# Side-chain substitutions in a minibinder for GldC

The target was GldC, a gliding motility protein from Saprospirales, and the sequence used may represent one domain of it.

Target sequence: MGNSKKNDYITLEIELDDKKMPSKINWSASGQRNEEAQSDEVKAFFLTMFDAKSRDTLEIDLWTTKMQIIEMDRFVFQSLNALTKLYIRSTNNRQLAEQMQQFVQYFGQKTEIIK

Starting minibinder, 94 residues: ESRIEIARQLVEALEARDDARFREILREYGLPEEVYEVVSQFPPNLRAVIFLALLSSDNYRKILALLRSGNSIRIRIRLDSGGEAEFEVEISAN

Backbone model:
């Protein structure tokens, strides 16, 4: 049985400043503990959805006004690496995944995440 | 006609500055031209979310009013609905 609370959502709460720019993003997931669940702050997210009917992708990508360029470099680097892993796991296309990994390494070197 | 694809087309039309196509999509889905003016006040990265909110509501005029005064957006992705993910957007004012 375990946790019986069944509001099974990932929730992103985006606050906007007076210029309609994202100023704060909190996320939470349902799955209550004995204590109050707290939301956690993030500075960015990248959400993509492949529509089953149209077979096209919609991207929702937001970052707050506090996101620094060096943080964006790290976020993008880690996201590219995750996409490379997704691609090999889902397609087994080793040749193209290796090319993707080469670019990820190049990106990390140019942004000085990999030294 | 999935809401995701319609939102994508609206974003694409704005990015291409194709006003005729944008207005045609609005007419097809019963949205007023006011949408253009309201959405243009937001940064580009929020427009997809706003279109999904407008397309998911039974009362787009309430959404438009909230967009003019609201200061928060909630996105919910339902995880355990029998393997079917649901995407919800809510706009609110404080």
């Amino acid at each position: 049985m375990g946790n019986s609370k069944k509001n099974d959502y990932i929730t992103l709460e985006i606050e906007l400043d007076d210029k309609k720019m994202p100023s704060k993003i909190n996320w939470s997931a349902s799955g209550q503990r004995n204590e109050e669940a707290q939301s956690d702050e993030v500075k960015a997210f990248f959400l993509t959805m492949f529509d089953a009917k149209s077979r096209d992708t919609l991207e929702i990508d937001l970052w707050t006004t506090k996101m620094q360029i060096i943080e964006m470099d790290r976020f993008v680097f880690q996201s590219l690496n995750a996409l490379t892993k997704l691609y090999i796991r889902s397609t087994n296309n080793r040749q193209l995944a290796e090319q993707m990994q080469q670019f990820v390494q190049y990106f990390g070197q140019k942004t000085e995440i990999i030294k | 006609e999935s809401r995701i694809e319609i939102a994508r087309q609206l974003v694409e039309a704005l990015e291409a500055r194709d006003d005729a196509r944008f207005r045609e999509i609005l007419r097809e889905y019963g949205l007023p031209e006011e949408v253009y003016e309201v959405v243009s006040q937001f940064p580009p990265n929020l427009r997809a979310v706003i279109f999904l909110a407008l397309l998911s509501s039974d009362n787009y005029r309430k959404i438009l009013a909230l967009l003019r005064s609201g200061n928060s957006i909630r996105i919910r992705i339902r995880l355990d609905s029998g393997g079917e993910a649901e995407f919800e957007v809510e706009i609110s004012a404080n």

The site on GldC comprised a strand running from Y9 to L16, further strand residues between L47 and L62, and nearby loops bearing K20, P22, K53 and S54. In the starting design, the binder's first strand paired with the target's Y9 to L16 strand through backbone hydrogen bonds, while its helices, loops and second strand met other parts of the site. All structures, and all verdicts on whether binding rose, fell or held steady, were computed rather than measured.

1. The first variant carried R to L at position 78, and its predicted affinity was neither appreciably raised nor lowered relative to the starting design. On the binder's first strand, arginine had rested against target Y9. Leucine kept that contact and also reached target N7, so the positive charge seemed dispensable here. The starting design remained the best design so far.

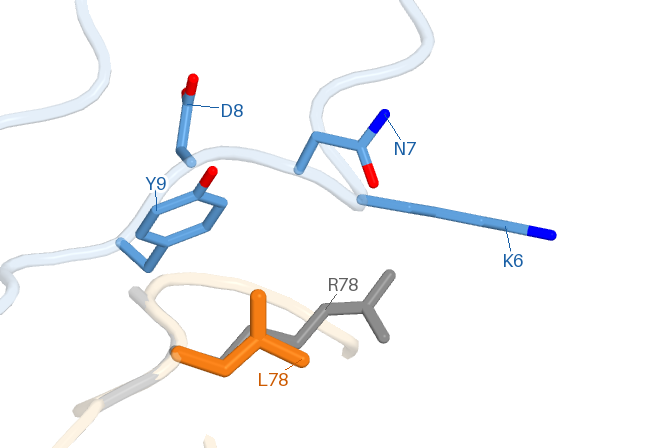
R to L at binder position 78, with the old side chain in gray, the new one in orange, and target K6, N7, D8 and Y9 in blue. Only one of the repeated predictions is pictured each time, with dashes for its possible hydrogen bonds; the text follows the consensus of the predictions, so the two can differ.

2. It seemed that E to Q at position 1 left predicted affinity about where it was. Neither residue made a lasting contact with the target from this terminal loop, which probably explains why removing the charge mattered little. The substitution was not kept.

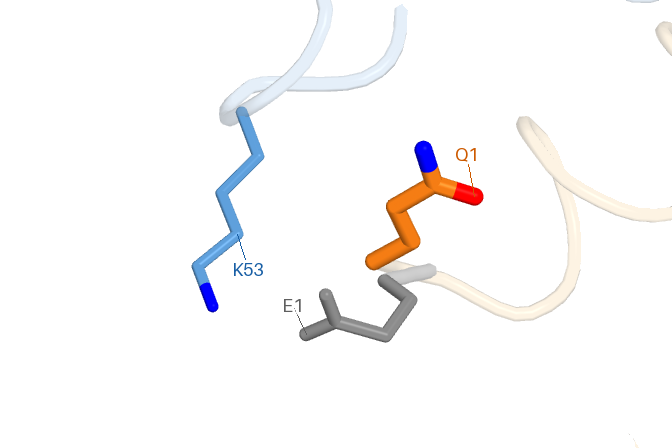
E to Q at binder position 1, shown with target K53.

3. According to the structural model, E to D at position 5 left binding essentially unaffected. In the first helix, both side chains lay against target S54 and hydrogen-bonded to it, and both put a negative charge near target D56. Shortening the side chain preserved the favorable contact and the possible repulsion alike, and glutamate stayed.

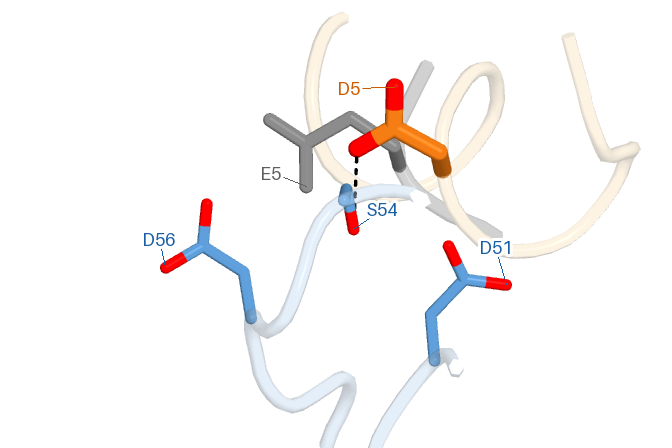
E to D at binder position 5, shown with target D51, S54 and D56.

4. Carrying F to R at position 42 and L to E at position 46, the variant was predicted to bind more weakly than the best design so far. The binder's loop residue F42 had lain against target K20, and L46, in the fourth helix, against target P22 and L62. The variant could not be placed reliably on the target and was discarded. Arginine beside a lysine could be costly, as could glutamate on a nonpolar patch, but the two effects were not separated.

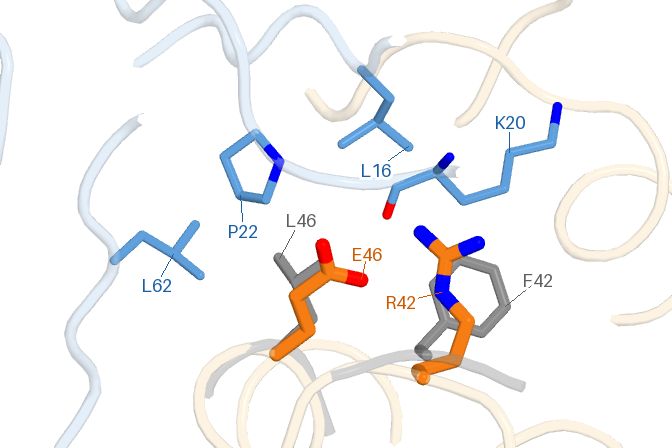
F to R at binder position 42 and L to E at position 46, shown with target L16, K20, P22 and L62.

5. Against the best design so far, I to K at position 75 lost heavily on predicted binding. Binder I75 had sat midway along the paired strand, its backbone bonded to target L12 and its side chain against target I14. No dependable arrangement emerged for the variant, but burying a charge among hydrophobic side chains was a likely cause of the loss. Isoleucine was retained.

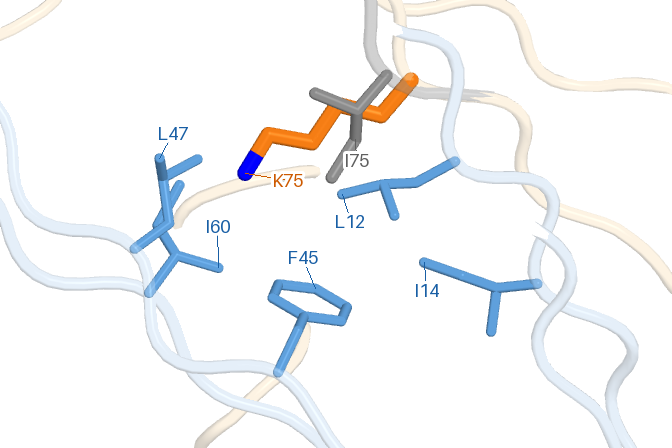
I to K at binder position 75, shown with target L12, I14, F45, L47 and I60.

6. This variant combined L to Q at position 46 with N to Y at position 71, and its computed affinity was sharply lowered. Binder L46 had covered target P22 and L62, while N71 had paired its backbone with target L16. The new contacts were uncertain. Glutamine may have suited the nonpolar patch poorly, or tyrosine may have crowded the start of the strand. Neither was kept.

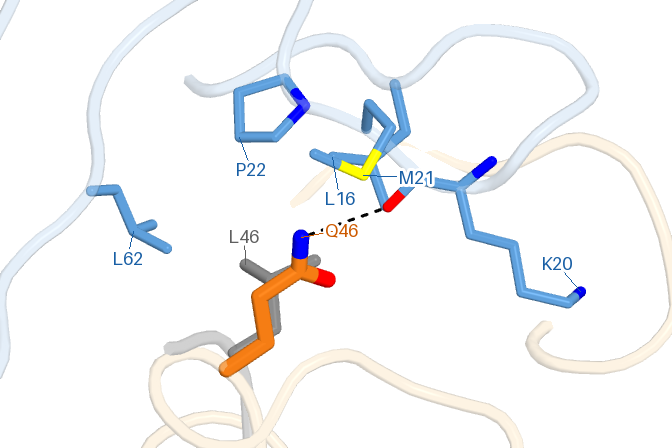
L to Q at binder position 46, shown with target L16, K20, M21, P22 and L62.

7. It appeared that P to N at position 43 with F to Y at position 87 left predicted affinity lower. The binder's P43 had leaned on target K20 and M21, and F87, on the second strand, on target L47, M49 and I60. Both substitutions added polarity to largely nonpolar contacts, but without a trustworthy model of the complex, neither could be singled out. Both were dropped.

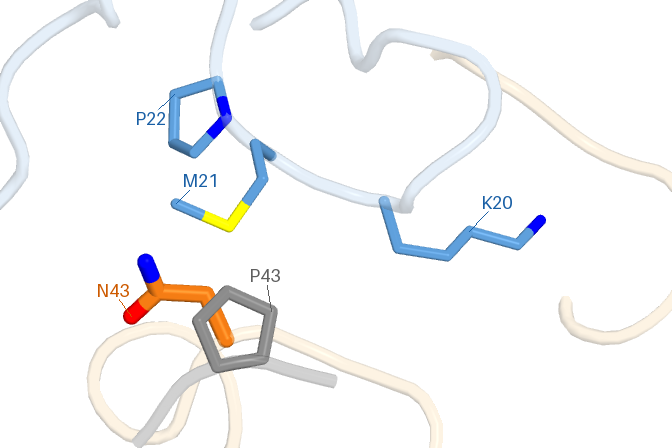
P to N at binder position 43, shown with target K20, M21 and P22.

8. According to the model, L to I at position 46 with I to S at position 75 greatly decreased binding. The original residues had touched target P22 and L62, and target I14, respectively, whereas the variant had no well-defined placement. Given the earlier result with lysine, a polar residue at position 75 was the natural suspect, although the altered branching at position 46 may also have hurt. The pair was set aside.

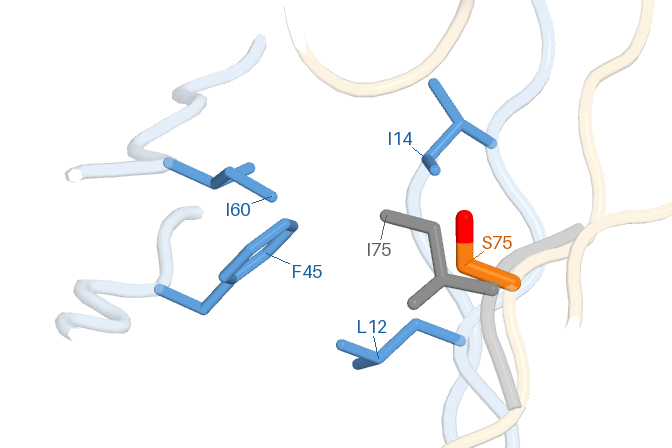
I to S at binder position 75, shown with target L12, I14, F45 and I60.

9. With N to Y at position 71 and I to T at position 77, the binder was expected to be far weaker than the best design so far. Both positions belonged to the paired strand: N71 had bonded to the backbone of target L16, and I77 to that of target I10 while its side chain met target L47. Threonine might have weakened that hydrophobic contact, but the complex was too uncertain to tell, and tyrosine could have shared the blame. Neither went forward.

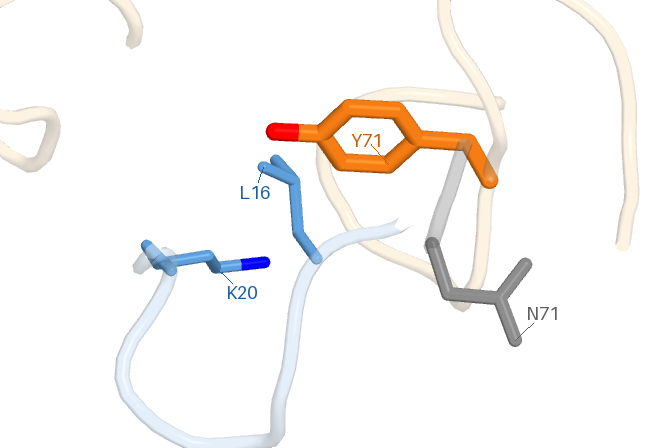
N to Y at binder position 71, shown with target L16 and K20.

10. Against the best design so far, R to F at position 78 won on predicted binding. Phenylalanine lay against target Y9, as arginine had. Since leucine had made little difference here, the gain plausibly came from one aromatic ring meeting another, beyond simple hydrophobicity. Although binder F87 lost its contacts with target L47 and I60, this variant became the best design so far.

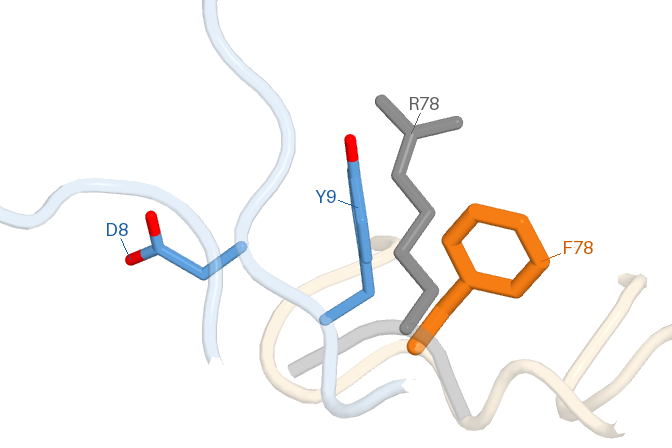
R to F at binder position 78, shown with target D8 and Y9.

11. Next came N to V at position 71 with I to W at position 73, and modelled affinity was greatly lowered. Binder N71 and I73 had paired with the backbones of target L16 and I14, and the I73 side chain had nestled against both. The variant's position on the target was unresolved. Tryptophan may have been too bulky for this spot, though valine was not tested separately. Both were rejected.

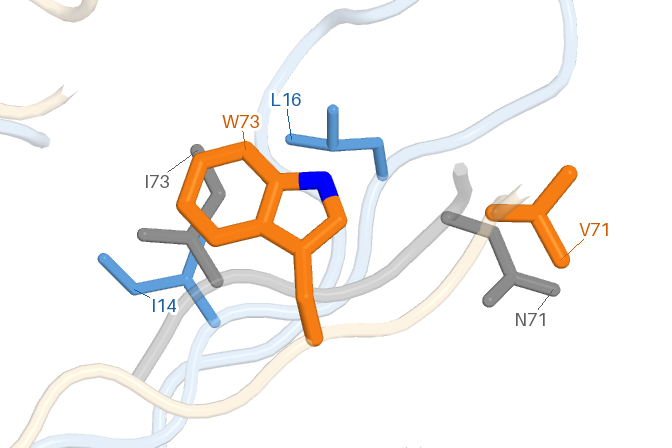
N to V at binder position 71 and I to W at position 73, shown with target I14 and L16.

12. It seemed that F to M at position 42 with I to L at position 75 left predicted affinity higher. Binder F42 had by now been touching target L16 and K20, and methionine kept only K20. Leucine preserved the backbone bond to target L12 and moved its side-chain contact from target I14 to L12. Elsewhere, binder L46 traded target P22 for L16 and R8 gained target T57, while V49 and F87 lost target I60 and M49, respectively. A better hydrophobic fit was plausible, but neither substitution could be credited alone. Both were carried forward.

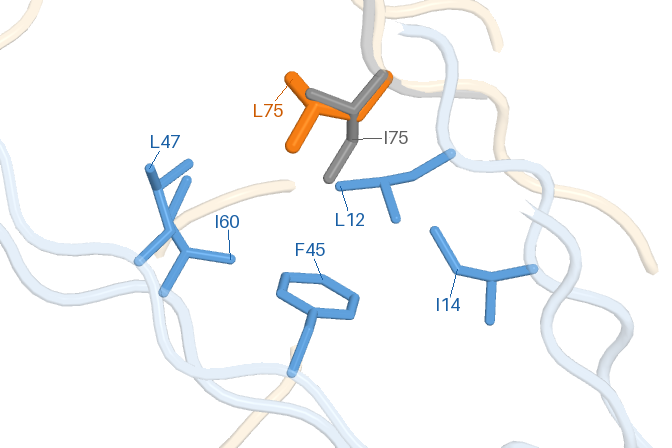
I to L at binder position 75, shown with target L12, I14, F45, L47 and I60.

13. In the structural model, N to G at position 45 with A to V at position 85 increased binding. Binder N45, in the fourth helix, had rested on target L62; glycine instead formed a backbone hydrogen bond with target D61, perhaps because lacking a side chain let it approach closely. Loop residue A85 had made no steady contact, whereas valine met target M49 and D51 and made a backbone hydrogen bond to D51. Binder P43 and L46 also gained packing, while S2 and E5 lost hydrogen bonds. Either substitution could have helped, and both were kept.

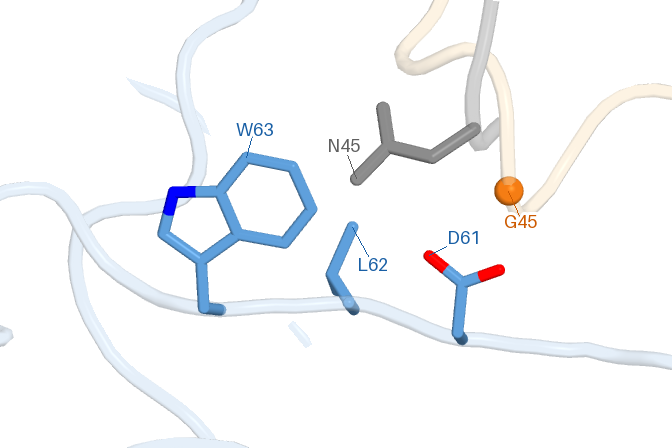
N to G at binder position 45, shown with target D61, L62 and W63.

14. Carrying S to L at position 2 and E to H at position 84, the variant was predicted to be a much weaker binder. Leucine settled against target S54, which serine had only grazed. Histidine, however, gave up the packing and salt bridge that binder E84 had made with target K53, and binder L79 lost its packing against target D8, Y9 and I10. Those losses probably outweighed the new contact, though the substitutions were not tested apart. The variant was discarded.

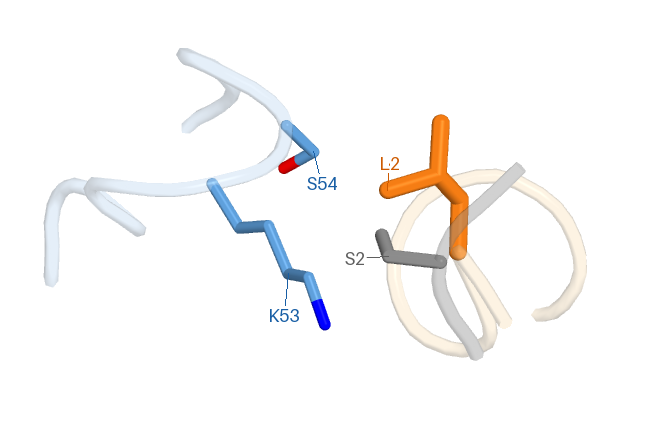
S to L at binder position 2, shown with target K53 and S54.

15. Against the best design so far, F to V at position 87 came out ahead on computed binding. Phenylalanine had been pressing on target L58, while valine only brushed target M49 and L58, so the direct contacts did not explain the gain. Binder L75 now reached target I14, hinting that less bulk let the neighboring strand settle. Valine was carried forward.

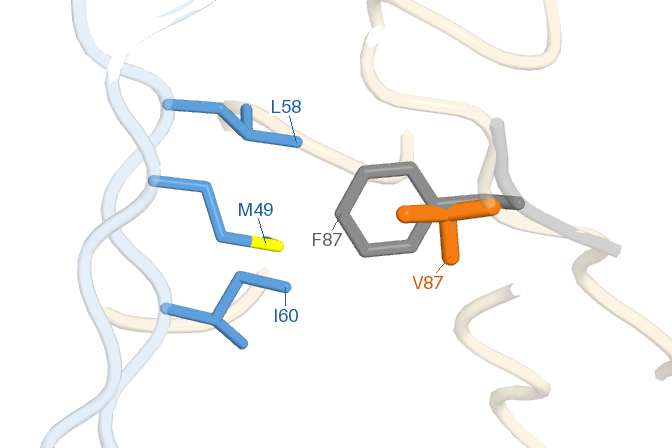
F to V at binder position 87, shown with target M49, L58 and I60.

16. This variant introduced G to K at position 45, and predicted affinity was lowered. Lysine reached target P22, L62 and W63, but the backbone bond to target D61 disappeared, as did the contact between binder P43 and target P22. Contacts near the binder's N terminus also rearranged. Close backbone approach seemed worth more than added side-chain packing, and glycine stayed.

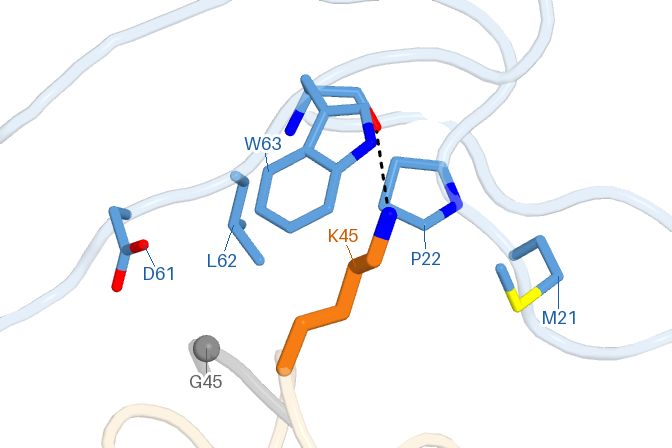
G to K at binder position 45, shown with target M21, P22, D61, L62 and W63.

17. It appeared that N to L at position 71 with N to K at position 94 left computed affinity far lower. Leucine kept the backbone bond to target L16 and added packing against target L16 and K20, while the terminal lysine lay against target E15, which asparagine had scarcely reached. Among other shifts, binder R68 lost its backbone hydrogen bond to target K20, but the contacts did not clearly account for so large a drop. Neither substitution was kept.

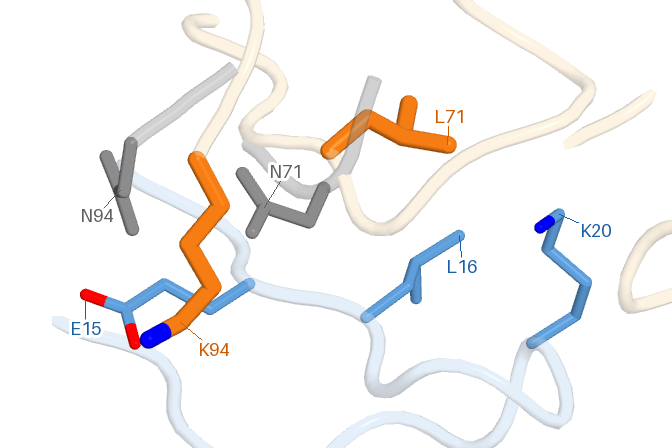
N to L at binder position 71 and N to K at position 94, shown with target E15, L16 and K20.

18. According to the model, G to S at position 45 with L to R at position 79 decreased binding severely. Serine lost the backbone bond to target D61. Binder L79 had paired with the backbone of target D8 and lain against D8, Y9 and I10, whereas arginine only skimmed D8. The binder also shifted on the target, plausibly because it had lost its hold in both places. The variant was rejected.

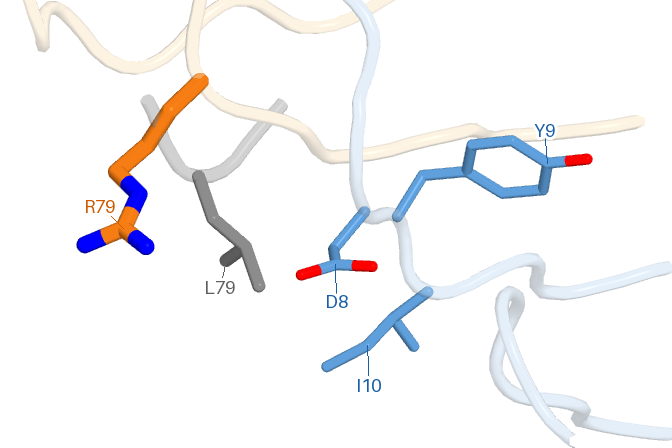
L to R at binder position 79, shown with target D8, Y9 and I10.

The best design overall was variant 15, which carried M42, G45, L75, F78, V85 and V87. It was predicted to bind far better than the starting design, and its interface was modelled with confidence.

Final sequence: ESRIEIARQLVEALEARDDARFREILREYGLPEEVYEVVSQMPPGLRAVIFLALLSSDNYRKILALLRSGNSIRLRIFLDSGGEVEVEVEISAN

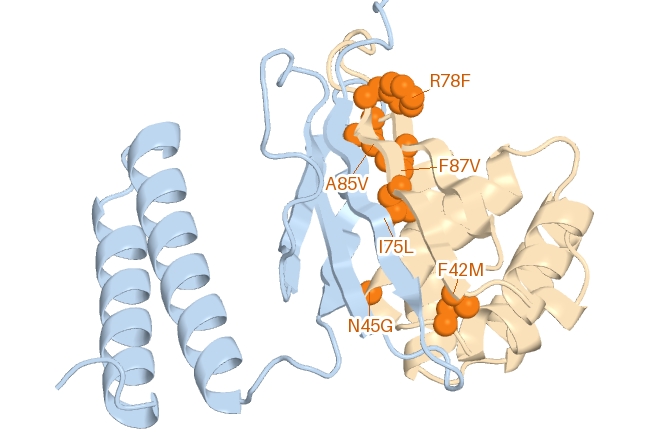
The final complex, with the target in pale blue, the binder in pale orange, and side chains that differ from the start as orange spheres.

Taken together, the predictions favored a binder whose residues 71 to 79 paired with the GldC backbone from L16 to D8. Hydrophobic side chains of moderate size suited binder positions 73, 75, 77 and 79, and an aromatic ring suited position 78, against target Y9. Beyond that strand, the favored design had glycine at position 45 beside target D61, leucine at 46 against target I14 and L62, and proline at 43 against target P22 and L62. It also had glutamate at 84 for target K53, valine at 85 against target M49 and L58, and a compact valine at 87. Of these, only positions 45, 75, 78 and 87 were probed by single substitutions, so the other preferences were less certain.

The predictions argued against charged or polar side chains on the hydrophobic face of the paired strand, and against bulk at positions 45 and 87. They also favored leaving binder L46 and N71 alone, since every variant that replaced either fared worse, though always alongside a second substitution.